# Nanobody design against a DUF6017 domain-containing protein from Eubacteriales

Target sequence: MEAYRQVIKENIEYDILSVKLKSDISMLDEIVDLLTETVCTGKSSLVIAGDTYPAAVVKSKLLKLNSEHIEYVIDCMHANTTDIRNIKKYLLAALFNAPSTIDSYYTSKVNHDMYGGNYE

Starting nanobody, numbered sequentially along the chain: QVQLQESGGGLVQAGGSLRLSCAASGNTSGIRYMGWYRQAPGKEREFVAAIDRGSDGYYADSVKGRFTISRDNAKNTVYLQMNSLKPEDTAVYYCASSQMRYWGQGTQVTVSS

This is the structural model for those sequences.
């Protein structure tokens, strides 16, 4: 477990994020814990956002997360005003899907900020 | 592939200044942060400072206010200006990039009392 924690911290550049995102250090540390626990699972499959995946697939995707993905997920959490009852399940889904949703998220946010949301 | 070349280390008296340079070559398009780590004899390597693509700098508490990181994007070079140096700043300083996958050879900084 500790070996995977160090790999995850290196992949997401924790030394830098912990300084850059000091005001969100609690959430950053929760994300590191969640990633480590999930990667070290003894289960053969995991449920992510209602879908079942082989644990090897989930592990592979989570080990590829970088600092940009972590900042994106934290930014999404700050923008979310919904009361979240199971924060761990929500975070895991956001982290698992981050590589596929990140470009659309920032493209949409930039267009809204530049053009007031009227642009189609 | 990225290669990192450090320069600017040396011997300096306490209270003095040094400027380290780190030139990056190769495919740098995936690099989000460049920065500096240091390792004193018998100690684990520690984070010193990093700079993002927008030229915002991030510093360990032990160097805040004394060290300044900057970059020249045209030269793919990062600088560490080290002022008010103390004997405890003595270490090998390593340039590092993105997920610590790319490291330089290190440059020795020695601060005498």
């Amino acid at each position: 477990m500790e070996a995977y924690r160090q790999v995850i911290k290196e992949n997401i550049e924790y030394d830098i994020l912990s300084v850059k995102l000091k005001s969100d250090i609690s959430m950053l540390d929760e994300i590191v814990d969640l990633l480590t626990e999930t990667v070290c699972t003894g289960k053969s499959s995991l449920v992510i956002a209602g879908d079942t995946y082989p644990a090897a697939v989930v592990k592979s995707k989570l080990l590829k997360l970088n600092s940009e993905h972590i900042e994106y997920v934290i930014d999404c959490m700050h923008a979310n005003t919904t009361d979240i009852r199971n924060i761990k399940k929500y975070l895991l889904a956001a982290l698992f899907n981050a590589p596929s949703t990140i470009d659309s998220y920032y493209t949409s946010k930039v267009n809204h900020d530049m053009y007031g949301g009227n642009y189609e | 592939q990225v290669q990192l070349q450090e320069s600017g280390g040396g011997l300096v008296q306490a209270g003095g200044s040094l400027r380290l340079s780190c030139a990056a070559s190769g495919n740098t398009s995936g690099i989000r942060y460049m920065g500096w780590y240091r390792q004193a004899p018998g100690k684990e390597r520690e984070f010193v400072a990093a700079i993002d693509r927008g030229s915002d700098g991030y510093y360990a508490d032990s160097v805040k206010g004394r060290f300044t990181i900057s970059r020249d994007n045209a030269k793919n070079t990062v600088y560490l200006q080290m002022n008010s140096l103390k004997p405890e700043d003595t270490a090998v300083y390593y340039c590092a990039s993105s997920q610590m996958r790319y490291w330089g050879q290190g440059t020795q900084v020695t601060v005498s009392s």

All structures and binding effects described here are computed predictions, not measurements.

## Around target I16 and K20

The swap Y58→D is predicted to fall far behind the starting design. Y58, in the binder's CDR2, rests against target K20, and with aspartate the model finds no reliable binding position. A negative charge near lysine looks attractive, but the short side chain probably cannot replace the ring's broad contact.

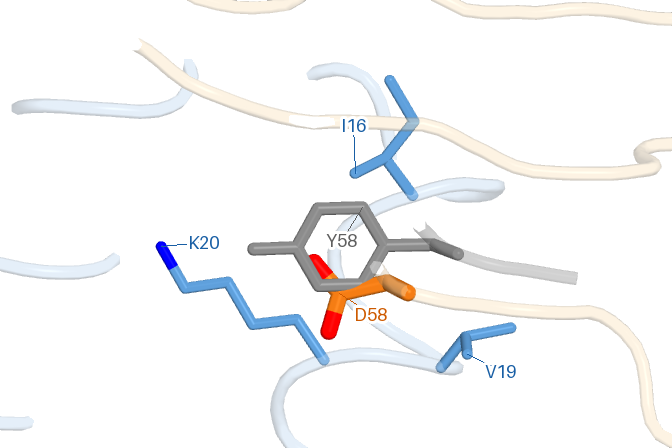
Y58→D near target I16, V19 and K20, with the old side chain in gray, the new one in orange and target residues in blue. Each close-up shows one of several predicted models, with close polar atoms joined by dashes; some don't hold up in repeat predictions, and the text doesn't count them.

Y33→L is likely to be very detrimental to binding. Y33, in CDR1, lies against target E13 and I16 and hydrogen-bonds to target K20 and E71. Leucine is hydrophobic but has no hydroxyl for such bonds, and the variant has no dependable placement.

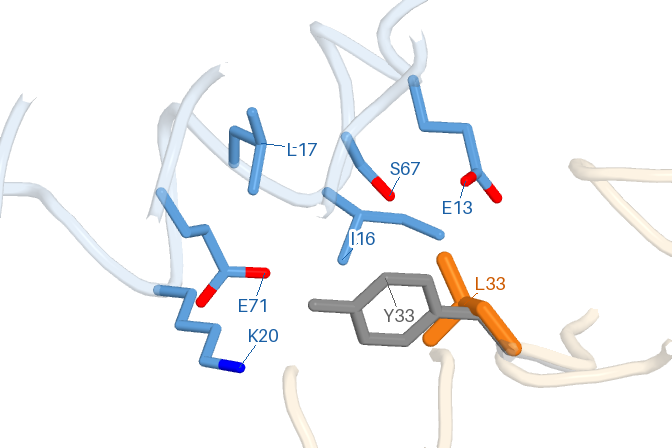
Y33→L, overlaid on the earlier pose, with target E13, I16, K20 and E71.

With R32→A/A50→N/Q99→G, predicted binding worsens sharply. R32 in CDR1 hydrogen-bonds to target S67 and forms a salt bridge with target E68. A50 in CDR2 touches target I16, while Q99 in CDR3 meets target E13, partly through a backbone hydrogen bond. No clear complex emerges, and the three effects cannot be separated.

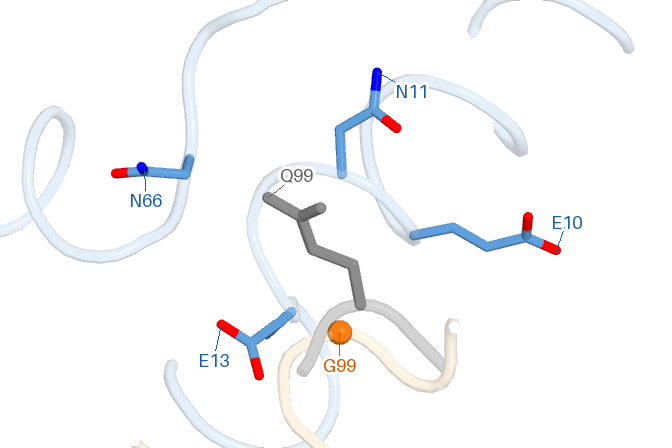
Q99→G, overlaid on the earlier pose, with target E10, N11, E13 and N66.

A50→M probably impairs binding. Alanine's methyl group already reaches target I16, and with methionine the binding position becomes uncertain. The chemistry suits an isoleucine partner, so lack of room is the likelier problem.

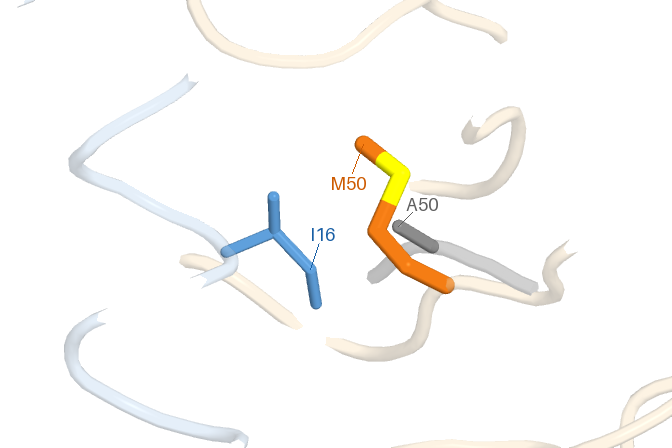
A50→M beside target I16.

## CDR3 and the aromatic contacts

Modelling M100→L suggests better binding. Neither side chain keeps a steady contact with the target from this CDR3 position, so the contacts do not explain the gain. The swap is carried forward in the best design so far.

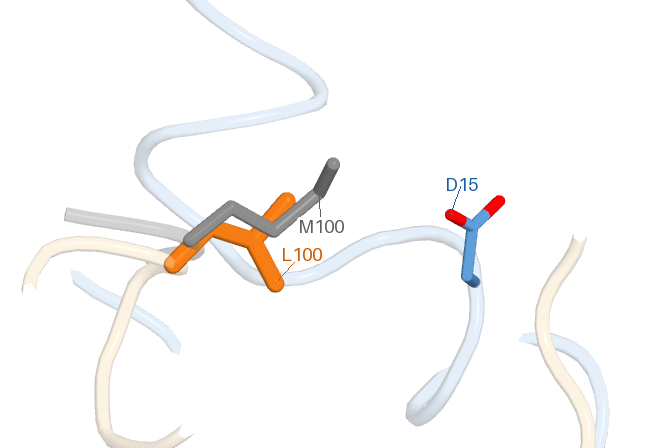
M100→L near target D15.

Y33→I is expected to perform far below the best design so far. The tyrosine touches target I16 and hydrogen-bonds to target K20 and E71, whereas the isoleucine variant cannot be placed reliably. As with leucine, a hydrocarbon side chain seems unable to serve the polar partners.

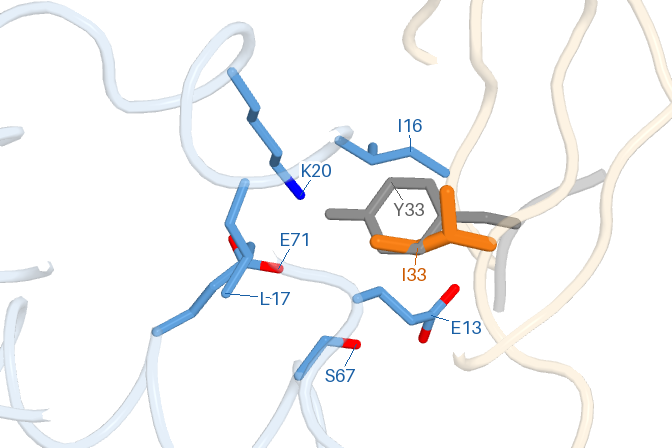
Y33→I among target I16, K20 and E71.

Y33→R/A50→S/Y58→V is likely to harm binding severely. It removes the ring that bonds to target K20 and E71, puts a hydroxyl beside hydrophobic target I16, and shrinks the residue covering target V19 and K20. No convincing arrangement remains, and any of the swaps could contribute.

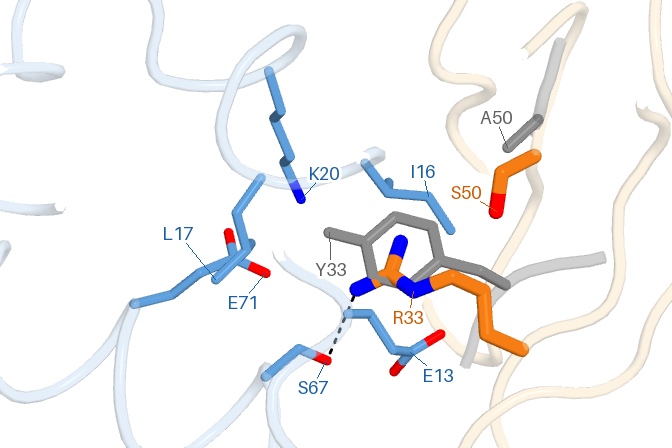
Y33→R and A50→S with target I16, K20 and E71.

## The target's acidic residues and their neighbors

For R32→E, the prediction is that binding worsens. In the best design so far, R32 hydrogen-bonds to target S67, lies against target E68 and forms a salt bridge with target E71, though it is also near the like charge of target K20. The glutamate variant has no settled position, plausibly because the two target glutamates repel it.

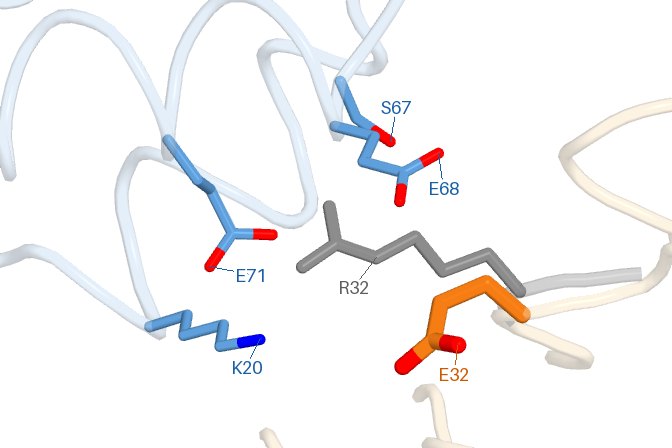
R32→E among target K20, S67, E68 and E71.

Q99→Y probably weakens binding. The glutamine hydrogen-bonds to the backbone of target N11, bonds through its own backbone to target E13, and touches target E13 and N66. With tyrosine the complex is poorly defined. The ring may not fit this CDR3 site while the rest of the binder stays as it is.

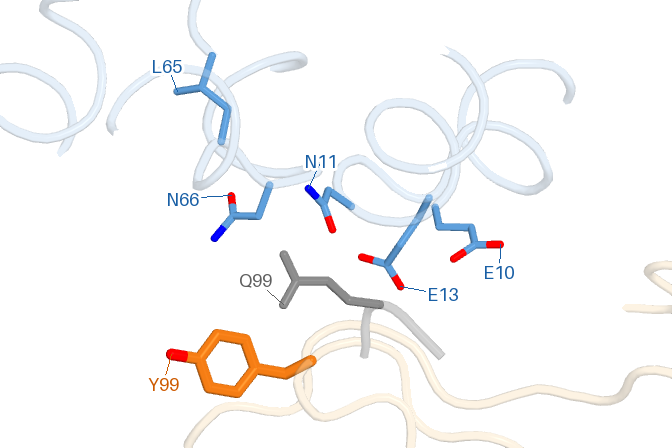
Q99→Y, overlaid on the earlier pose, with target N11, E13 and N66.

Modelling Y58→H suggests poorer binding. Y58 covers target V19 and K20, and the histidine variant lacks a trustworthy placement. The setback is smaller than with aspartate, which fits a preference for a broad, fairly hydrophobic ring.

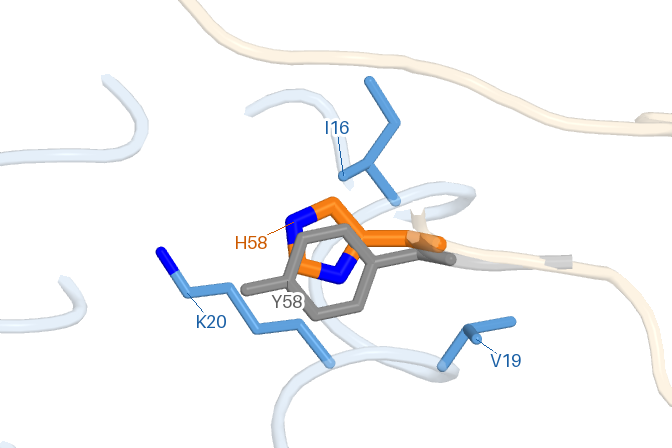
Y58→H near target I16, V19 and K20.

R32→I/Y59→F/Q99→G is predicted to outperform the best design so far. I32 gives up arginine's hydrogen bond and salt bridge, escapes the like-charge pairing with target K20, and rests on target N66 and E68. Position 59 in CDR2 only grazes target V19 with either ring. G99 loses glutamine's hydrogen bonds and just brushes target E10, N11 and E13.

Elsewhere, binder Y33 gains contact with target S67, and binder R53 forms a salt bridge with target E68, perhaps compensating for the missing R32. No single swap can take the credit, and all three are carried forward.

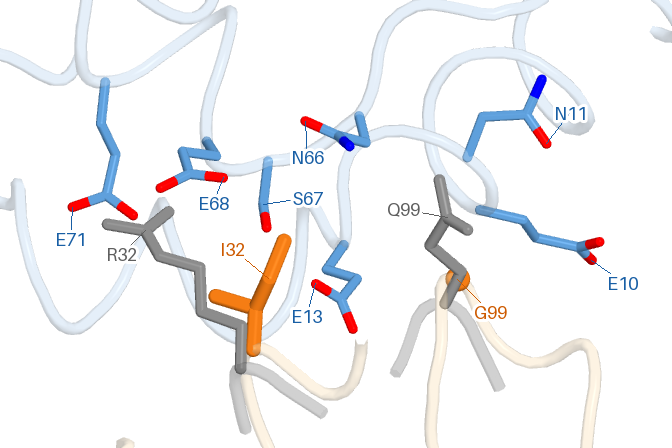
R32→I and Q99→G with target E10, N11, E13, N66 and E68.

Y33→R is likely to be highly unfavorable for binding. Y33 now lies against target E13, I16, K20 and S67 and still hydrogen-bonds to target K20 and E71. Arginine could in principle pair with a glutamate, yet no reliable complex forms in the model. It lacks the aromatic ring and would bring positive charge close to target K20.

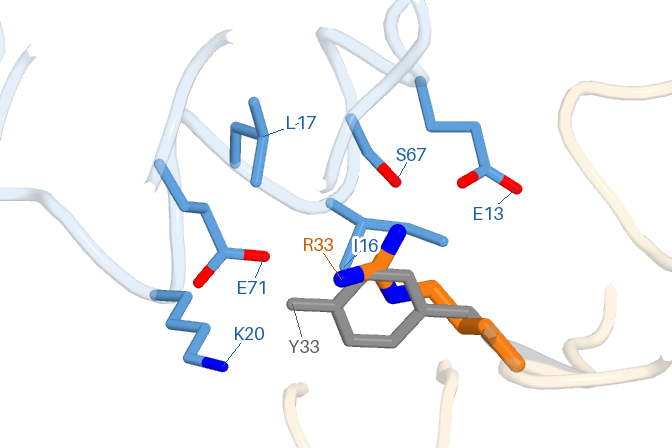
Y33→R, overlaid on the earlier pose, with target E13, I16, K20, S67 and E71.

## Around target E10, N11, E13 and I16

With G99→Y, predicted binding improves. Where glycine hardly reaches the target, the ring settles against target N11, E13 and N66. More of CDR3 engages too: S98 hydrogen-bonds to the backbone of target E10, and R101 forms a salt bridge with target E10 and a hydrogen bond to target N11. Two contacts are lost, binder Y37 with target D15 and binder L100 with target E10.

The swap is carried forward. Tyrosine here was predicted to be unfavorable before R32→I/Y59→F, so its value appears to depend on the rest of the binder.

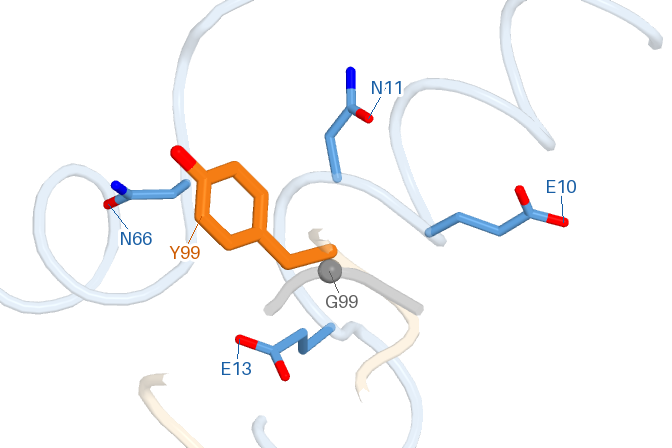
G99→Y beside target E10, N11, E13 and N66.

Y33→I, applied to this updated design, probably impairs binding greatly. Y33 touches target E13, I16 and S67 and bonds to target K20 and E71, and with isoleucine the placement is again unresolved. The added CDR3 contacts apparently cannot make up for this tyrosine.

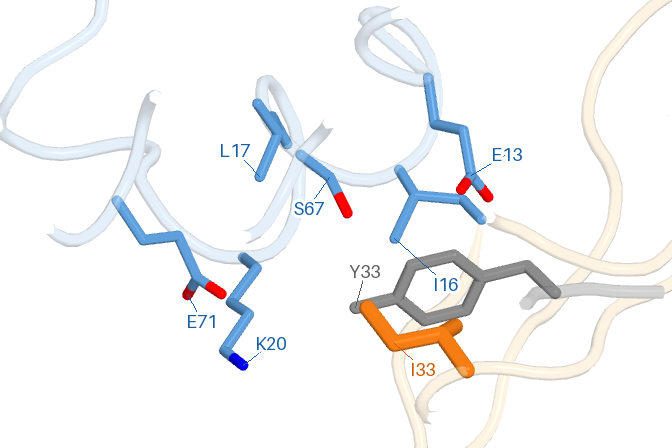
Y33→I with target E13, I16, K20, S67 and E71.

Modelling A50→L suggests much poorer binding. The snug contact between A50 and target I16 gives way to an ill-defined complex. Together with methionine, this points to a space too tight for a large side chain, even a hydrophobic one.

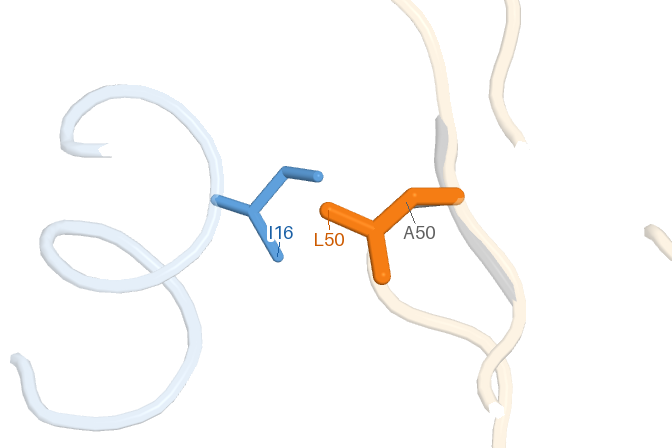
A50→L, overlaid on the earlier pose, beside target I16.

Y33→E/Y58→H/R101→P is expected to trail the best design so far by a wide margin. It places an acid near target E13 and E71, shrinks the ring on target K20, and removes the arginine that bonds to target E10 and N11. The model gives no firm binding position, and the loss cannot be assigned to one swap.

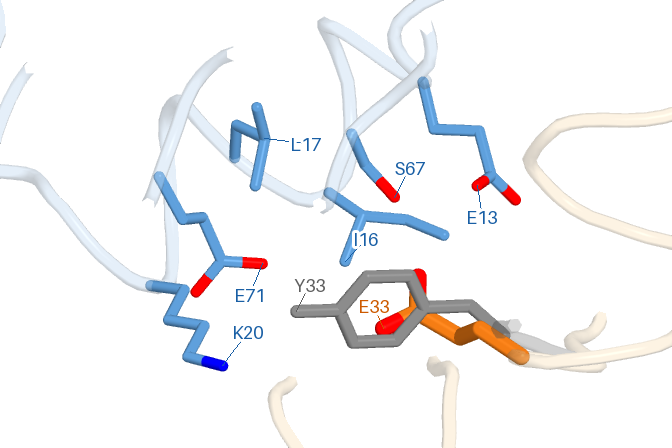
Y33→E, overlaid on the earlier pose, with target E13, I16, K20 and E71.

R101→G is likely to be detrimental to binding. The salt bridge to target E10 and the hydrogen bond to target N11 disappear, and glycine makes no lasting contact. Binder S98 also loses its bond to the backbone of target E10, suggesting that the arginine helps hold this stretch of CDR3 against the target helix.

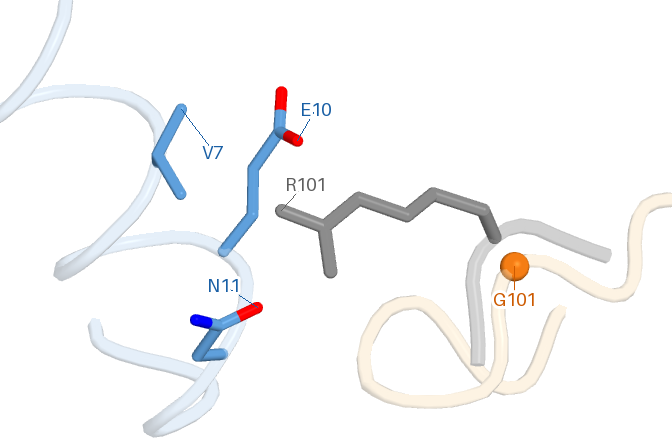
R101→G near target V7, E10 and N11.

With Y33→P, predicted binding worsens greatly. Proline cannot supply tyrosine's hydrogen bonds to target K20 and E71 and is unlikely to span target E13, I16 and S67. It may also distort CDR1. The variant has no credible placement.

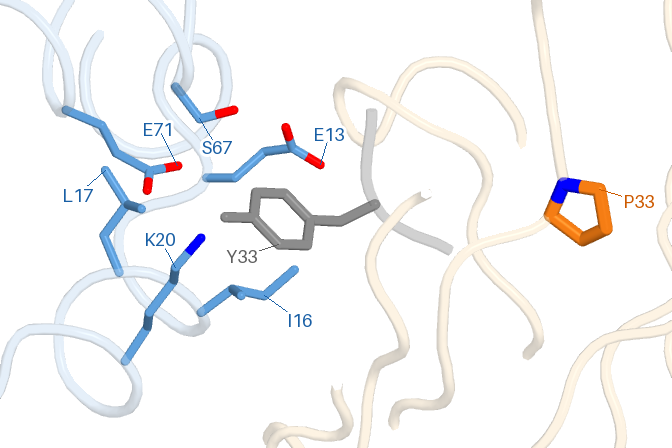
Y33→P, overlaid on the earlier pose, with target E13, I16, K20, S67 and E71.

## The whole interface

The best design overall carries R32→I/Y59→F/Q99→Y/M100→L. It is predicted to bind far better than the starting nanobody, with moderate confidence in the modelled interface.

Final sequence: QVQLQESGGGLVQAGGSLRLSCAASGNTSGIIYMGWYRQAPGKEREFVAAIDRGSDGYFADSVKGRFTISRDNAKNTVYLQMNSLKPEDTAVYYCASSYLRYWGQGTQVTVSS

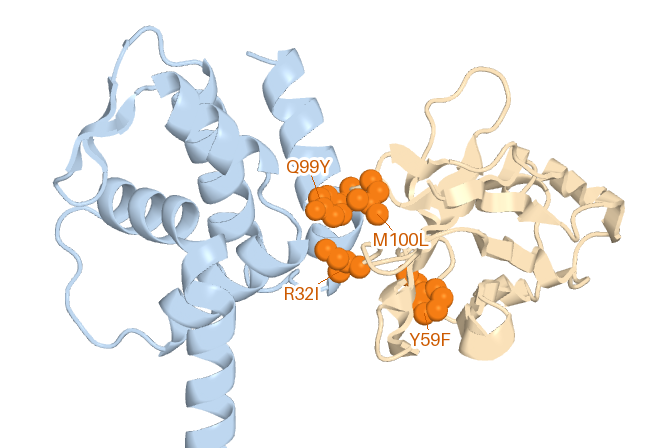
The final complex, with the target in pale blue, the binder in pale orange and side chains that differ from the start as orange spheres.

The predictions favor a binder built around Y33, which can both lie against target E13, I16 and S67 and hydrogen-bond to target K20 and E71. Beside it, they favor a small residue at binder position 50 against target I16, and tyrosine at 58 over target K20.

In CDR3, they favor R101 for target E10 and N11, supported by S98. Tyrosine at 99 suits target N11, E13 and N66 in the design that has I32 and F59. Leucine at 100 is preferred to methionine, for no evident contact reason.

Binder I32 rests on target N66 and E68, with R53 supplying a positive partner for that glutamate. In the framework, F47 covers target D15, I16 and V19, and D61 pairs with target K22. R53, F47, D61 and S98 are never swapped, so their importance is inferred from contacts alone.

The predictions argue against replacing Y33, enlarging A50, putting a smaller polar residue at 58, placing an acid at 32, or removing the side chain of R101.